# Redesigning a minibinder for a Planctomycetota PspA/IM30 family protein

Target: MSTSDVRNIDSLQRLRTGVLSMADSWEKTLQEIRISIHRADQYFGDEVPRYWRHQTELAERELTEAKDNLQQKQSSARAGDRVSALEAQKRVAAAKARLDLCRDRYRTAKSLAIEIRHQCDELLGPLADMTEHSDNLLPAAALKLGTLLEWLHRYADAAQLPVSPDEAFASPTGPPSDPPPDPPASDAP

Starting binder: MLEKAIKVYDEVSKAGRAQIKFVKKNGINSKNSKEIKKRMAKILKLQAELIKLIEEDLKEFGK

Backbone model:
Amino acid sequence: MSTSDVRNIDSLQRLRTGVLSMADSWEKTLQEIRISIHRADQYFGDEVPRYWRHQTELAERELTEAKDNLQQKQSSARAGDRVSALEAQKRVAAAKARLDLCRDRYRTAKSLAIEIRHQCDELLGPLADMTEHSDNLLPAAALKLGTLLEWLHRYADAAQLPVSPDEAFASPTGPPSDPPPDPPASDAP
Amino acid sequence: MLEKAIKVYDEVSKAGRAQIKFVKKNGINSKNSKEIKKRMAKILKLQAELIKLIEEDLKEFGK
């Protein structure tokens, strides 16, 4: 086994370790994406519409109160207070504007919830494909690299006879009783 | 031969970290879901290329 073969073994070991580390890192990345999908679906699908429904209910109550207040000011003819009736009219107008805003925001929130659910659903296919890569294909590639590394180590060990002190840990060719399986030979550039 | 696979490994690692940063920073909404899907597709392509390069290198070694 030459110095070039030792560098190839080291590079293959680093690549195998890197592929295994990548598969583990991808499991974490995929879980973060799953959490984000769930969080978005809950927030836009439930929390935001619920907020605006409640705001609409509050705006409806305020409009009712403002209208009742205006009716009181108008039916109290002896009060003769134009400023008080004008303030009550302003309150009704503001309450109506707020109610219209809340109703619009609620309609928008419902439309957004449908769109976000659709967008989240469209991510499920790519997510499943990425999961297949991280759970199966990358570990399978690492296993193949490991098998190659085992063959190279067995070939190196079978060839390992002390021929010089400089190559004591290197793996020179030796006369094994049976040759190891054909090693995949590689000269890395 | 292994040099190409190592380069693609680095690219997949960078794309993965960028994807998690993008999702954590921006969340998922109607404006960014297409970009998230696009980034997923890029990562899938790079992962497939890495696996292919490893298998090609293994075949060249074994033959």
């Amino acid at each position: 086994m030459s110095t070039s073969d030792v560098r190839n073994i080291d590079s293959l070991q680093r690549l195998r370790t890197g592929v295994l580390s990548m598969a583990d890192s991808w499991e974490k990345t995929l879980q973060e994406i799953r959490i984000s999908i769930h969080r978005a679906d809950q927030y836009f699908g439930d929390e935001v519409p619920r907020y605006w429904r409640h705001q609409t209910e509050l705006a409806e109550r305020e409009l009712t109160e403002a209208k009742d207040n205006l009716q009181q000011k108008q039916s109290s003819a002896r009060a003769g207070d134009r400023v008080s009736a004008l303030e009550a009219q302003k309150r009704v107008a503001a309450a109506k504007a707020r109610l219209d805003l809340c109703r619009d925001r609620y309609r928008t929130a419902k439309s957004l919830a449908i769109e976000i659910r659709h967008q989240c659903d469209e991510l499920l296919g790519p997510l499943a494909d990425m999961t297949e890569h991280s759970d199966n294909l990358l570990p399978a590639a690492a296993l193949k690299l490991g098998t190659l590394l085992e063959w190279l180590h067995r070939y190196a060990d079978a060839a390992q006879l002390p021929v010089s002190p400089d190559e004591a840990f290197a793996s020179p060719t030796g006369p094994p009783s049976d040759p190891p399986p054909d090693p995949p030979a590689s000269d890395a550039p | 031969m292994l040099e190409k696979a190592i380069k693609v490994y680095d690219e997949v690692s960078k794309a993965g970290r960028a994807q998690i940063k993008f999702v954590k920073k921006n969340g998922i909404n109607s404006k960014n879901s297409k970009e998230i899907k696009k980034r997923m597709a890029k990562i899938l392509k790079l992962q497939a290329e890495l696996i292919k390069l490893i298998e090609e290198d293994l075949k060249e070694f074994g033959k």

All structures and outcomes here are computational predictions about the interface, not measurements.

## 1. L2->I and S33->L

The binder's L2, in a loop, rests against target L12, while S33 in helix 2 hydrogen-bonds to target Q119. Does a variant with L2->I and S33->L bind better or worse than its parent, the best design so far?

Neither: predicted binding is about the same, so the parent stays. I2 still meets L12, and L33 lies against target Q119 and L123, perhaps offsetting the lost hydrogen bond.

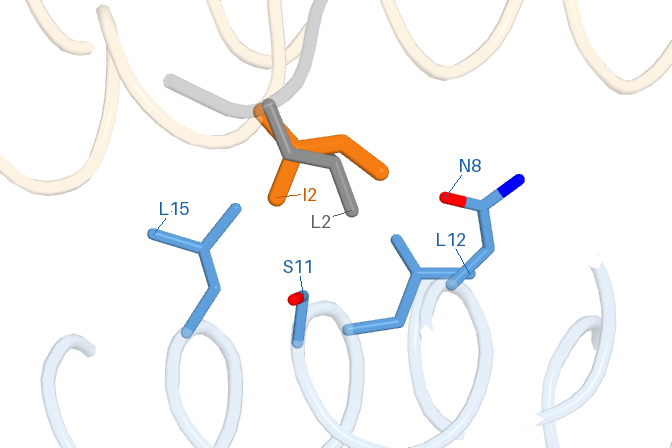
L2->I near target N8, S11, L12 and L15, with the old side chain gray, the new one orange and target residues blue. Only one of the repeated predictions is pictured each time, with dashes for its possible hydrogen bonds; some don't hold up in repeat predictions, and the text doesn't count them.

## 2. Q47->F

Q47, in binder helix 2, hydrogen-bonds to target H133. How would binding shift with Q47->F?

It would probably not shift, and the parent is retained. The ring contacts target W26, M130, H133 and L138, apparently an even trade for the hydrogen bond.

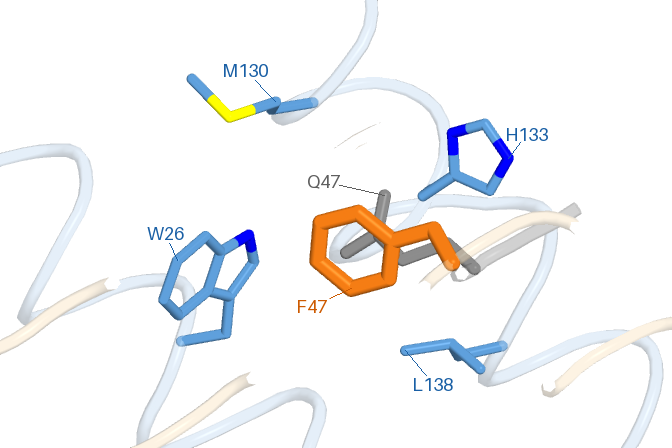
Q47->F beside target W26, M130, H133 and L138.

## 3. M40->L and F61->Q

In binder helix 2, M40 meets target I33, L123, P126 and M130, and F61 meets target L148 and P184. Do M40->L and F61->Q gain or lose affinity?

Predicted affinity is conserved, and neither is adopted. L40 touches target P126, L127 and M130, while Q61 keeps L148. Leucine seems an adequate hydrophobic substitute.

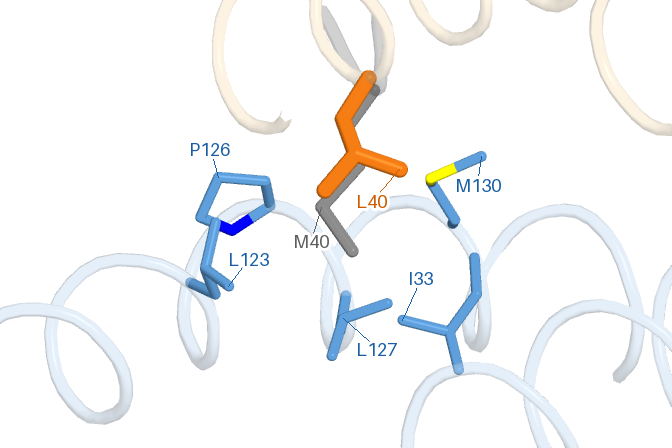
M40->L among target I33, L123, P126, L127 and M130.

## 4. S30->A, M40->R and L58->S

Binder loop residue S30 grazes target L112, E115 and I116. M40 occupies its hydrophobic patch, and L58 in helix 2 contacts target K144, L145 and L148. Is binding better or worse with S30->A, M40->R and L58->S?

Predicted binding drops, and the parent stands. The variant cannot be placed reliably on the target. Putting charged and polar groups at two greasy contacts is a plausible cause, but no mutation can be singled out.

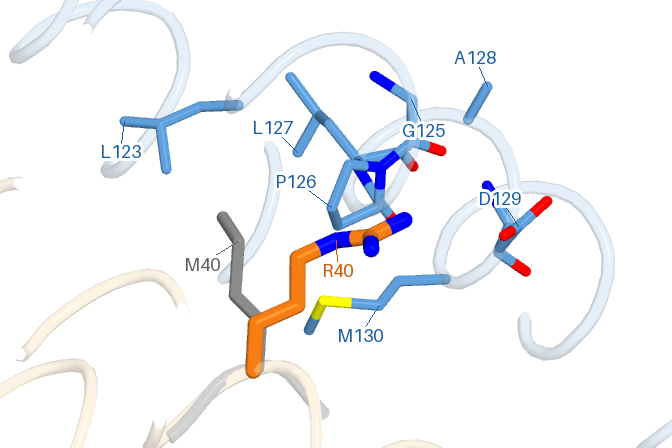
M40->R overlaid on the parent's pose, near target L123, P126, L127 and M130.

## 5. V23->I

V23, in binder helix 1, only brushes target S36. What would V23->I do to binding?

It would probably strengthen, making this variant the parent. The extra carbon appears to extend the side chain enough for hydrophobic contact with target I33, although binder M40 loses touch with that residue.

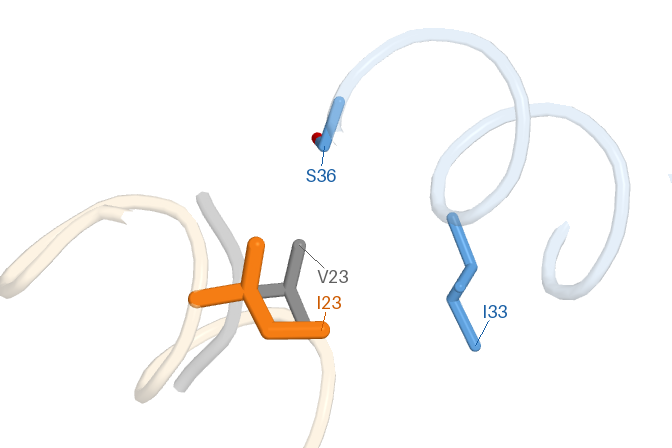
V23->I beside target I33 and S36.

## 6. L2->F and M40->A

Binder L2 now touches target S11 and L12, and M40 covers target L123, P126 and M130. Does affinity rise or fall with L2->F and M40->A?

It is predicted to fall, so both are discarded. F2 reaches target L12, L15 and L145, but A40 scarcely meets P126 and M130. The emptied space may cost more than the ring adds.

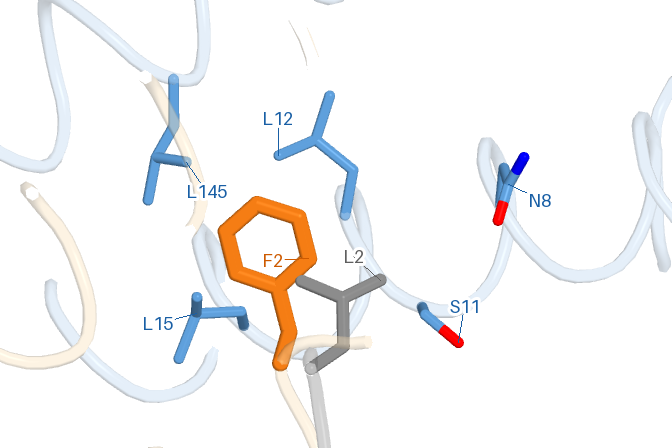
L2->F near target L12, L15 and L145.

## 7. L50->P

L50, in binder helix 2, leans on target M22. Does L50->P bind better or worse?

Worse, by prediction, and leucine stays. P50 has no consistent target contact, and binder L58 loses target L145. Proline lacks the backbone NH a helix needs, so it probably disturbs helix 2 too.

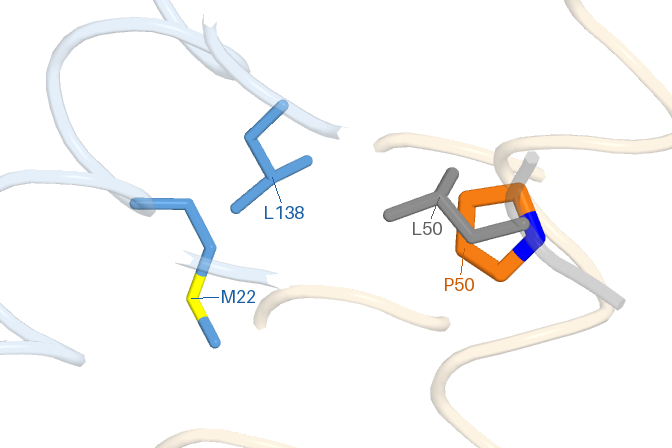
L50->P near target M22 and L138.

## 8. S13->A, I43->M and G62->S

S13 in binder helix 1 skims target M22. In helix 2, I43 contacts target W26 and M130, while G62 has no lasting contact. How would binding respond to S13->A, I43->M and G62->S?

It would likely weaken, leaving the parent in place. All three positions keep their contacts, while binder I28 loses target L123 and binder M40 gains target L127. These shifts do not clearly explain the result.

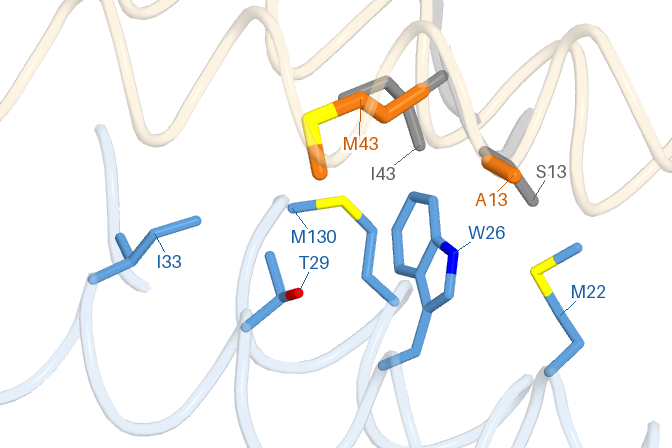
I43->M and S13->A with target M22, W26 and M130.

## 9. S30->F and F61->Q

Binder S30 lies at the fringe of target E115 and I116, and F61 now touches target N8, L12 and L148. Do S30->F and F61->Q gain or lose affinity?

They gain predicted affinity, and both carry forward. F30 settles against target F44, L112 and I116, while Q61 retains only L148. Covering that hydrophobic patch is the likelier source of the gain.

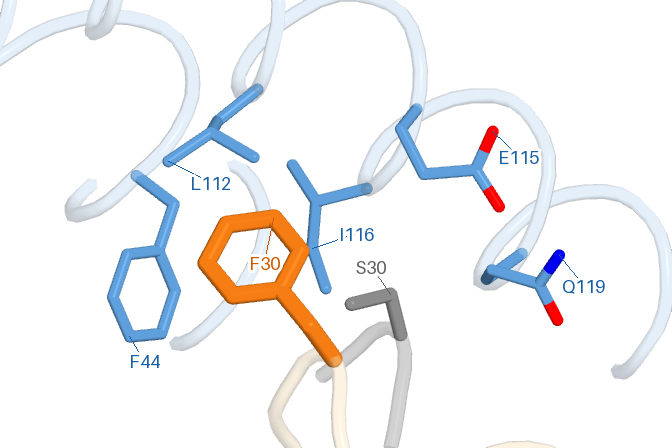
S30->F beside target F44, L112 and I116.

## 10. K34->D

K34, in binder helix 2, makes glancing contact with target Q119. Is binding better or worse with K34->D?

Predicted binding drops, so lysine remains. D34 is equally peripheral, and contacts explain little. Aspartate may be repelled by acidic target residues such as E122, or may destabilize the helix.

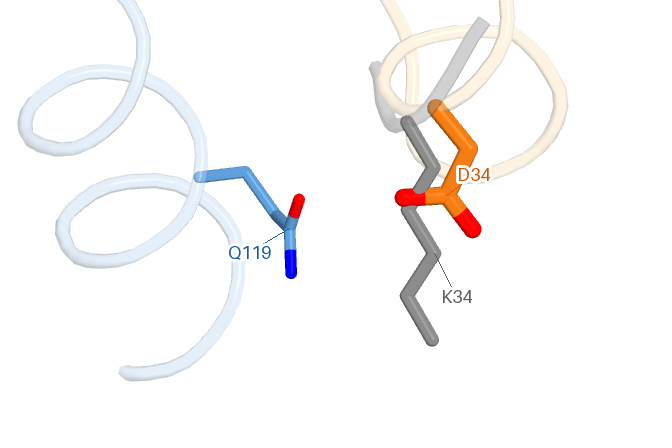
K34->D near target Q119.

## 11. Q19->G and Q47->F

Q19 in binder helix 1 grazes target I33. Q47 contacts target M130 and H133, with a backbone hydrogen bond to the latter. How would binding shift with Q19->G and Q47->F?

It would likely weaken sharply, and the parent holds. G19 makes no stable contact, while F47 meets target M22, W26, H133 and L138. Since Q47->F was neutral in an earlier parent, suspicion falls on glycine loosening helix 1, though it is never tested alone.

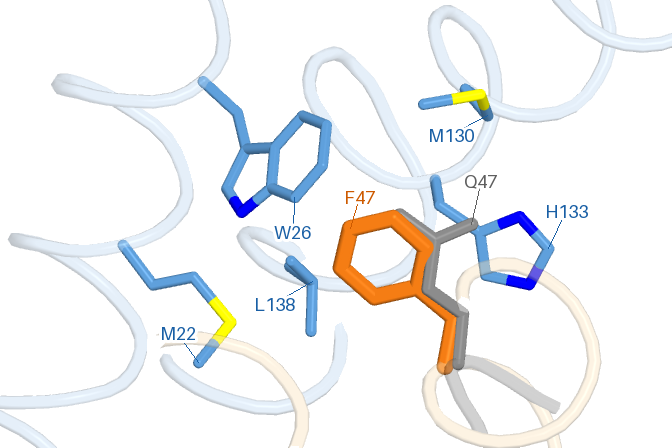
Q47->F among target M22, W26, H133 and L138.

## 12. F30->S

The binder's loop residue F30 sits against target F44, L112 and I116. Does F30->S gain or lose affinity?

It loses a great deal of predicted affinity, so phenylalanine stays. S30 touches only target E115, and binder N29 loses target F44. This single reversal supports crediting the ring for the gain in variant 9.

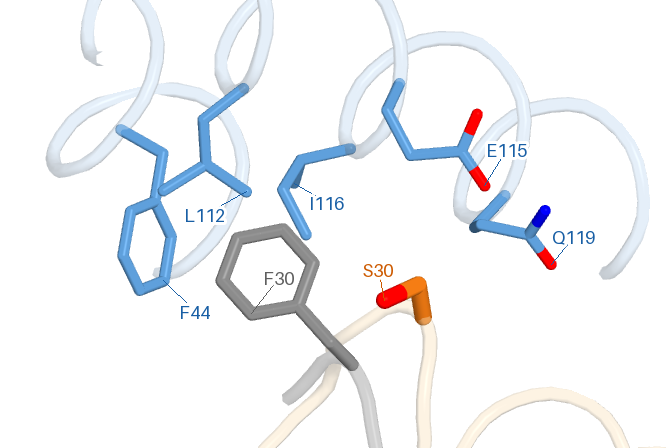
F30->S near target F44, L112, E115 and I116.

## 13. K24->H

K24, in binder helix 1, forms a salt bridge with target E32. Does K24->H bind better or worse?

Predicted binding improves, and this becomes the parent. H24 hydrogen-bonds to E32 instead. A less flexible side chain may be cheaper to hold in place, but the contacts leave the reason uncertain.

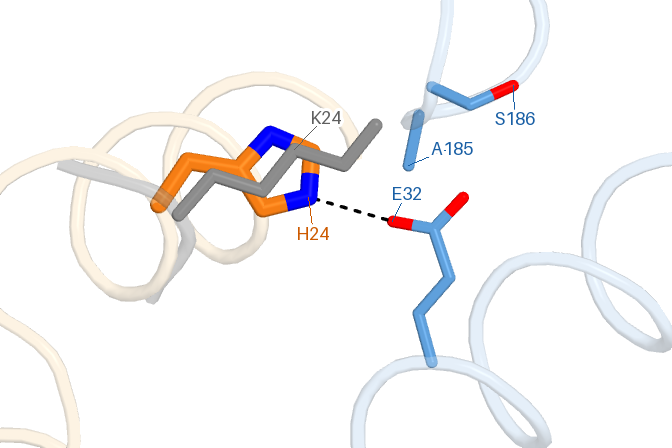
K24->H with target E32, A185 and S186.

## 14. I20->Y and K37->N

I20 in binder helix 1 rests on target T29 and I33. K37 in helix 2 touches target L123 and forms a salt bridge with target E122. What would I20->Y and K37->N do to binding?

It would likely weaken greatly, so neither is kept. Y20 merely brushes target E32, and N37 keeps L123 without the salt bridge. Poor tyrosine fit and the lost charge pair could each contribute.

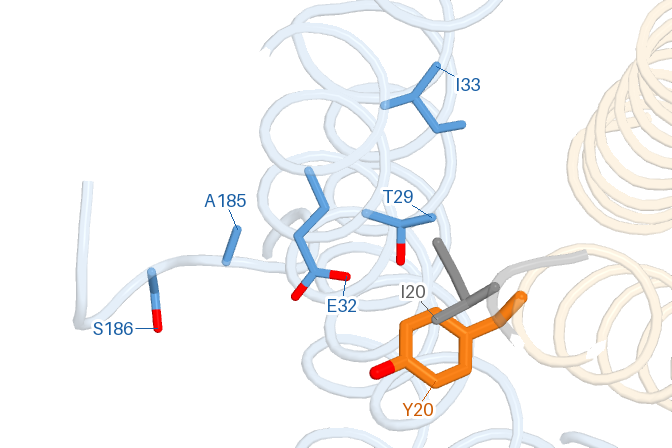
I20->Y near target T29, E32 and I33.

## 15. Q47->S

Binder Q47 both lies against target H133 and hydrogen-bonds to it. Does affinity rise or fall with Q47->S?

It is predicted to fall, and glutamine stays. S47 keeps a hydrogen bond and touches target W26, but no longer packs against H133, and binder L50 loses target M22. Since phenylalanine alone was tolerated, bulk may matter more here than hydrogen bonding.

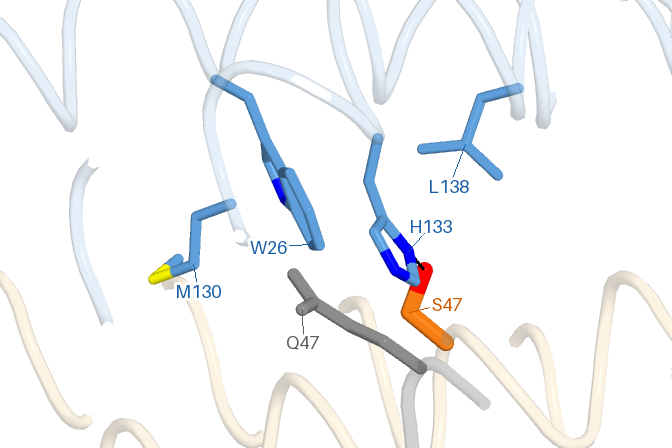
Q47->S beside target W26, M130, H133 and L138.

## 16. G16->S, H24->K and I28->V

In binder helix 1, G16 skims target W26 and H24 hydrogen-bonds to target E32. Loop residue I28 contacts target S36, I37, A40 and L123. Is binding better or worse with G16->S, H24->K and I28->V?

Predicted binding improves, and all three are kept. S16 meets target M22 and hydrogen-bonds to W26, K24 only grazes E32, and V28 shifts to target I33. Binder Q19 also gains W26. Helix 1 may be better seated, but the credit cannot be divided.

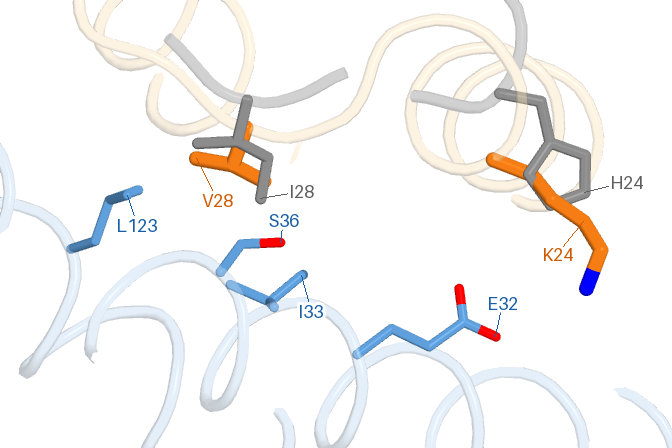
I28->V and H24->K near target E32, I33, S36 and L123, with the earlier binder overlaid on the variant's pose.

## What the target wants

Variant 16 is the best overall, with a confidently modelled interface and far better predicted binding than the start. It carries G16->S, V23->I, I28->V, S30->F and F61->Q.

Final binder: MLEKAIKVYDEVSKASRAQIKFIKKNGVNFKNSKEIKKRMAKILKLQAELIKLIEEDLKEQGK

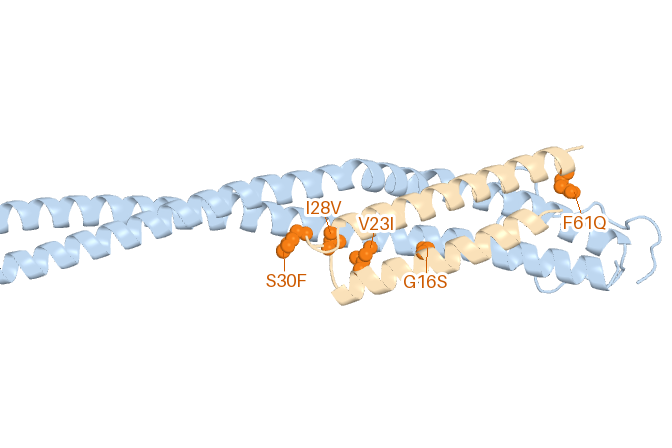
The whole final complex, with the target pale blue, the binder pale orange and side chains that differ from the start as orange spheres.

The predictions favor hydrophobic side chains along the target's helices. The clearest evidence supports phenylalanine at binder position 30, by target I116, and isoleucine at 23, against target I33. Position 40 appears to need methionine or leucine over target P126 and M130. Binder I20, I43, I51, I54 and L58 extend this surface, though none is tested alone.

Among polar contacts, the favored design pairs binder S16 with target W26, S33 with Q119, K37 with E122, Q47 with H133 and E55 with K144. Position 47 seems to need glutamine's size or more, while binder positions 2, 33 and 61 look more forgiving.

The predictions disfavor serine at binder positions 30 and 47, aspartate at 34 and proline at 50. With less certainty, because these came in combinations, they also argue against alanine or arginine at 40, glycine at 19, tyrosine at 20, asparagine at 37 and serine at 58.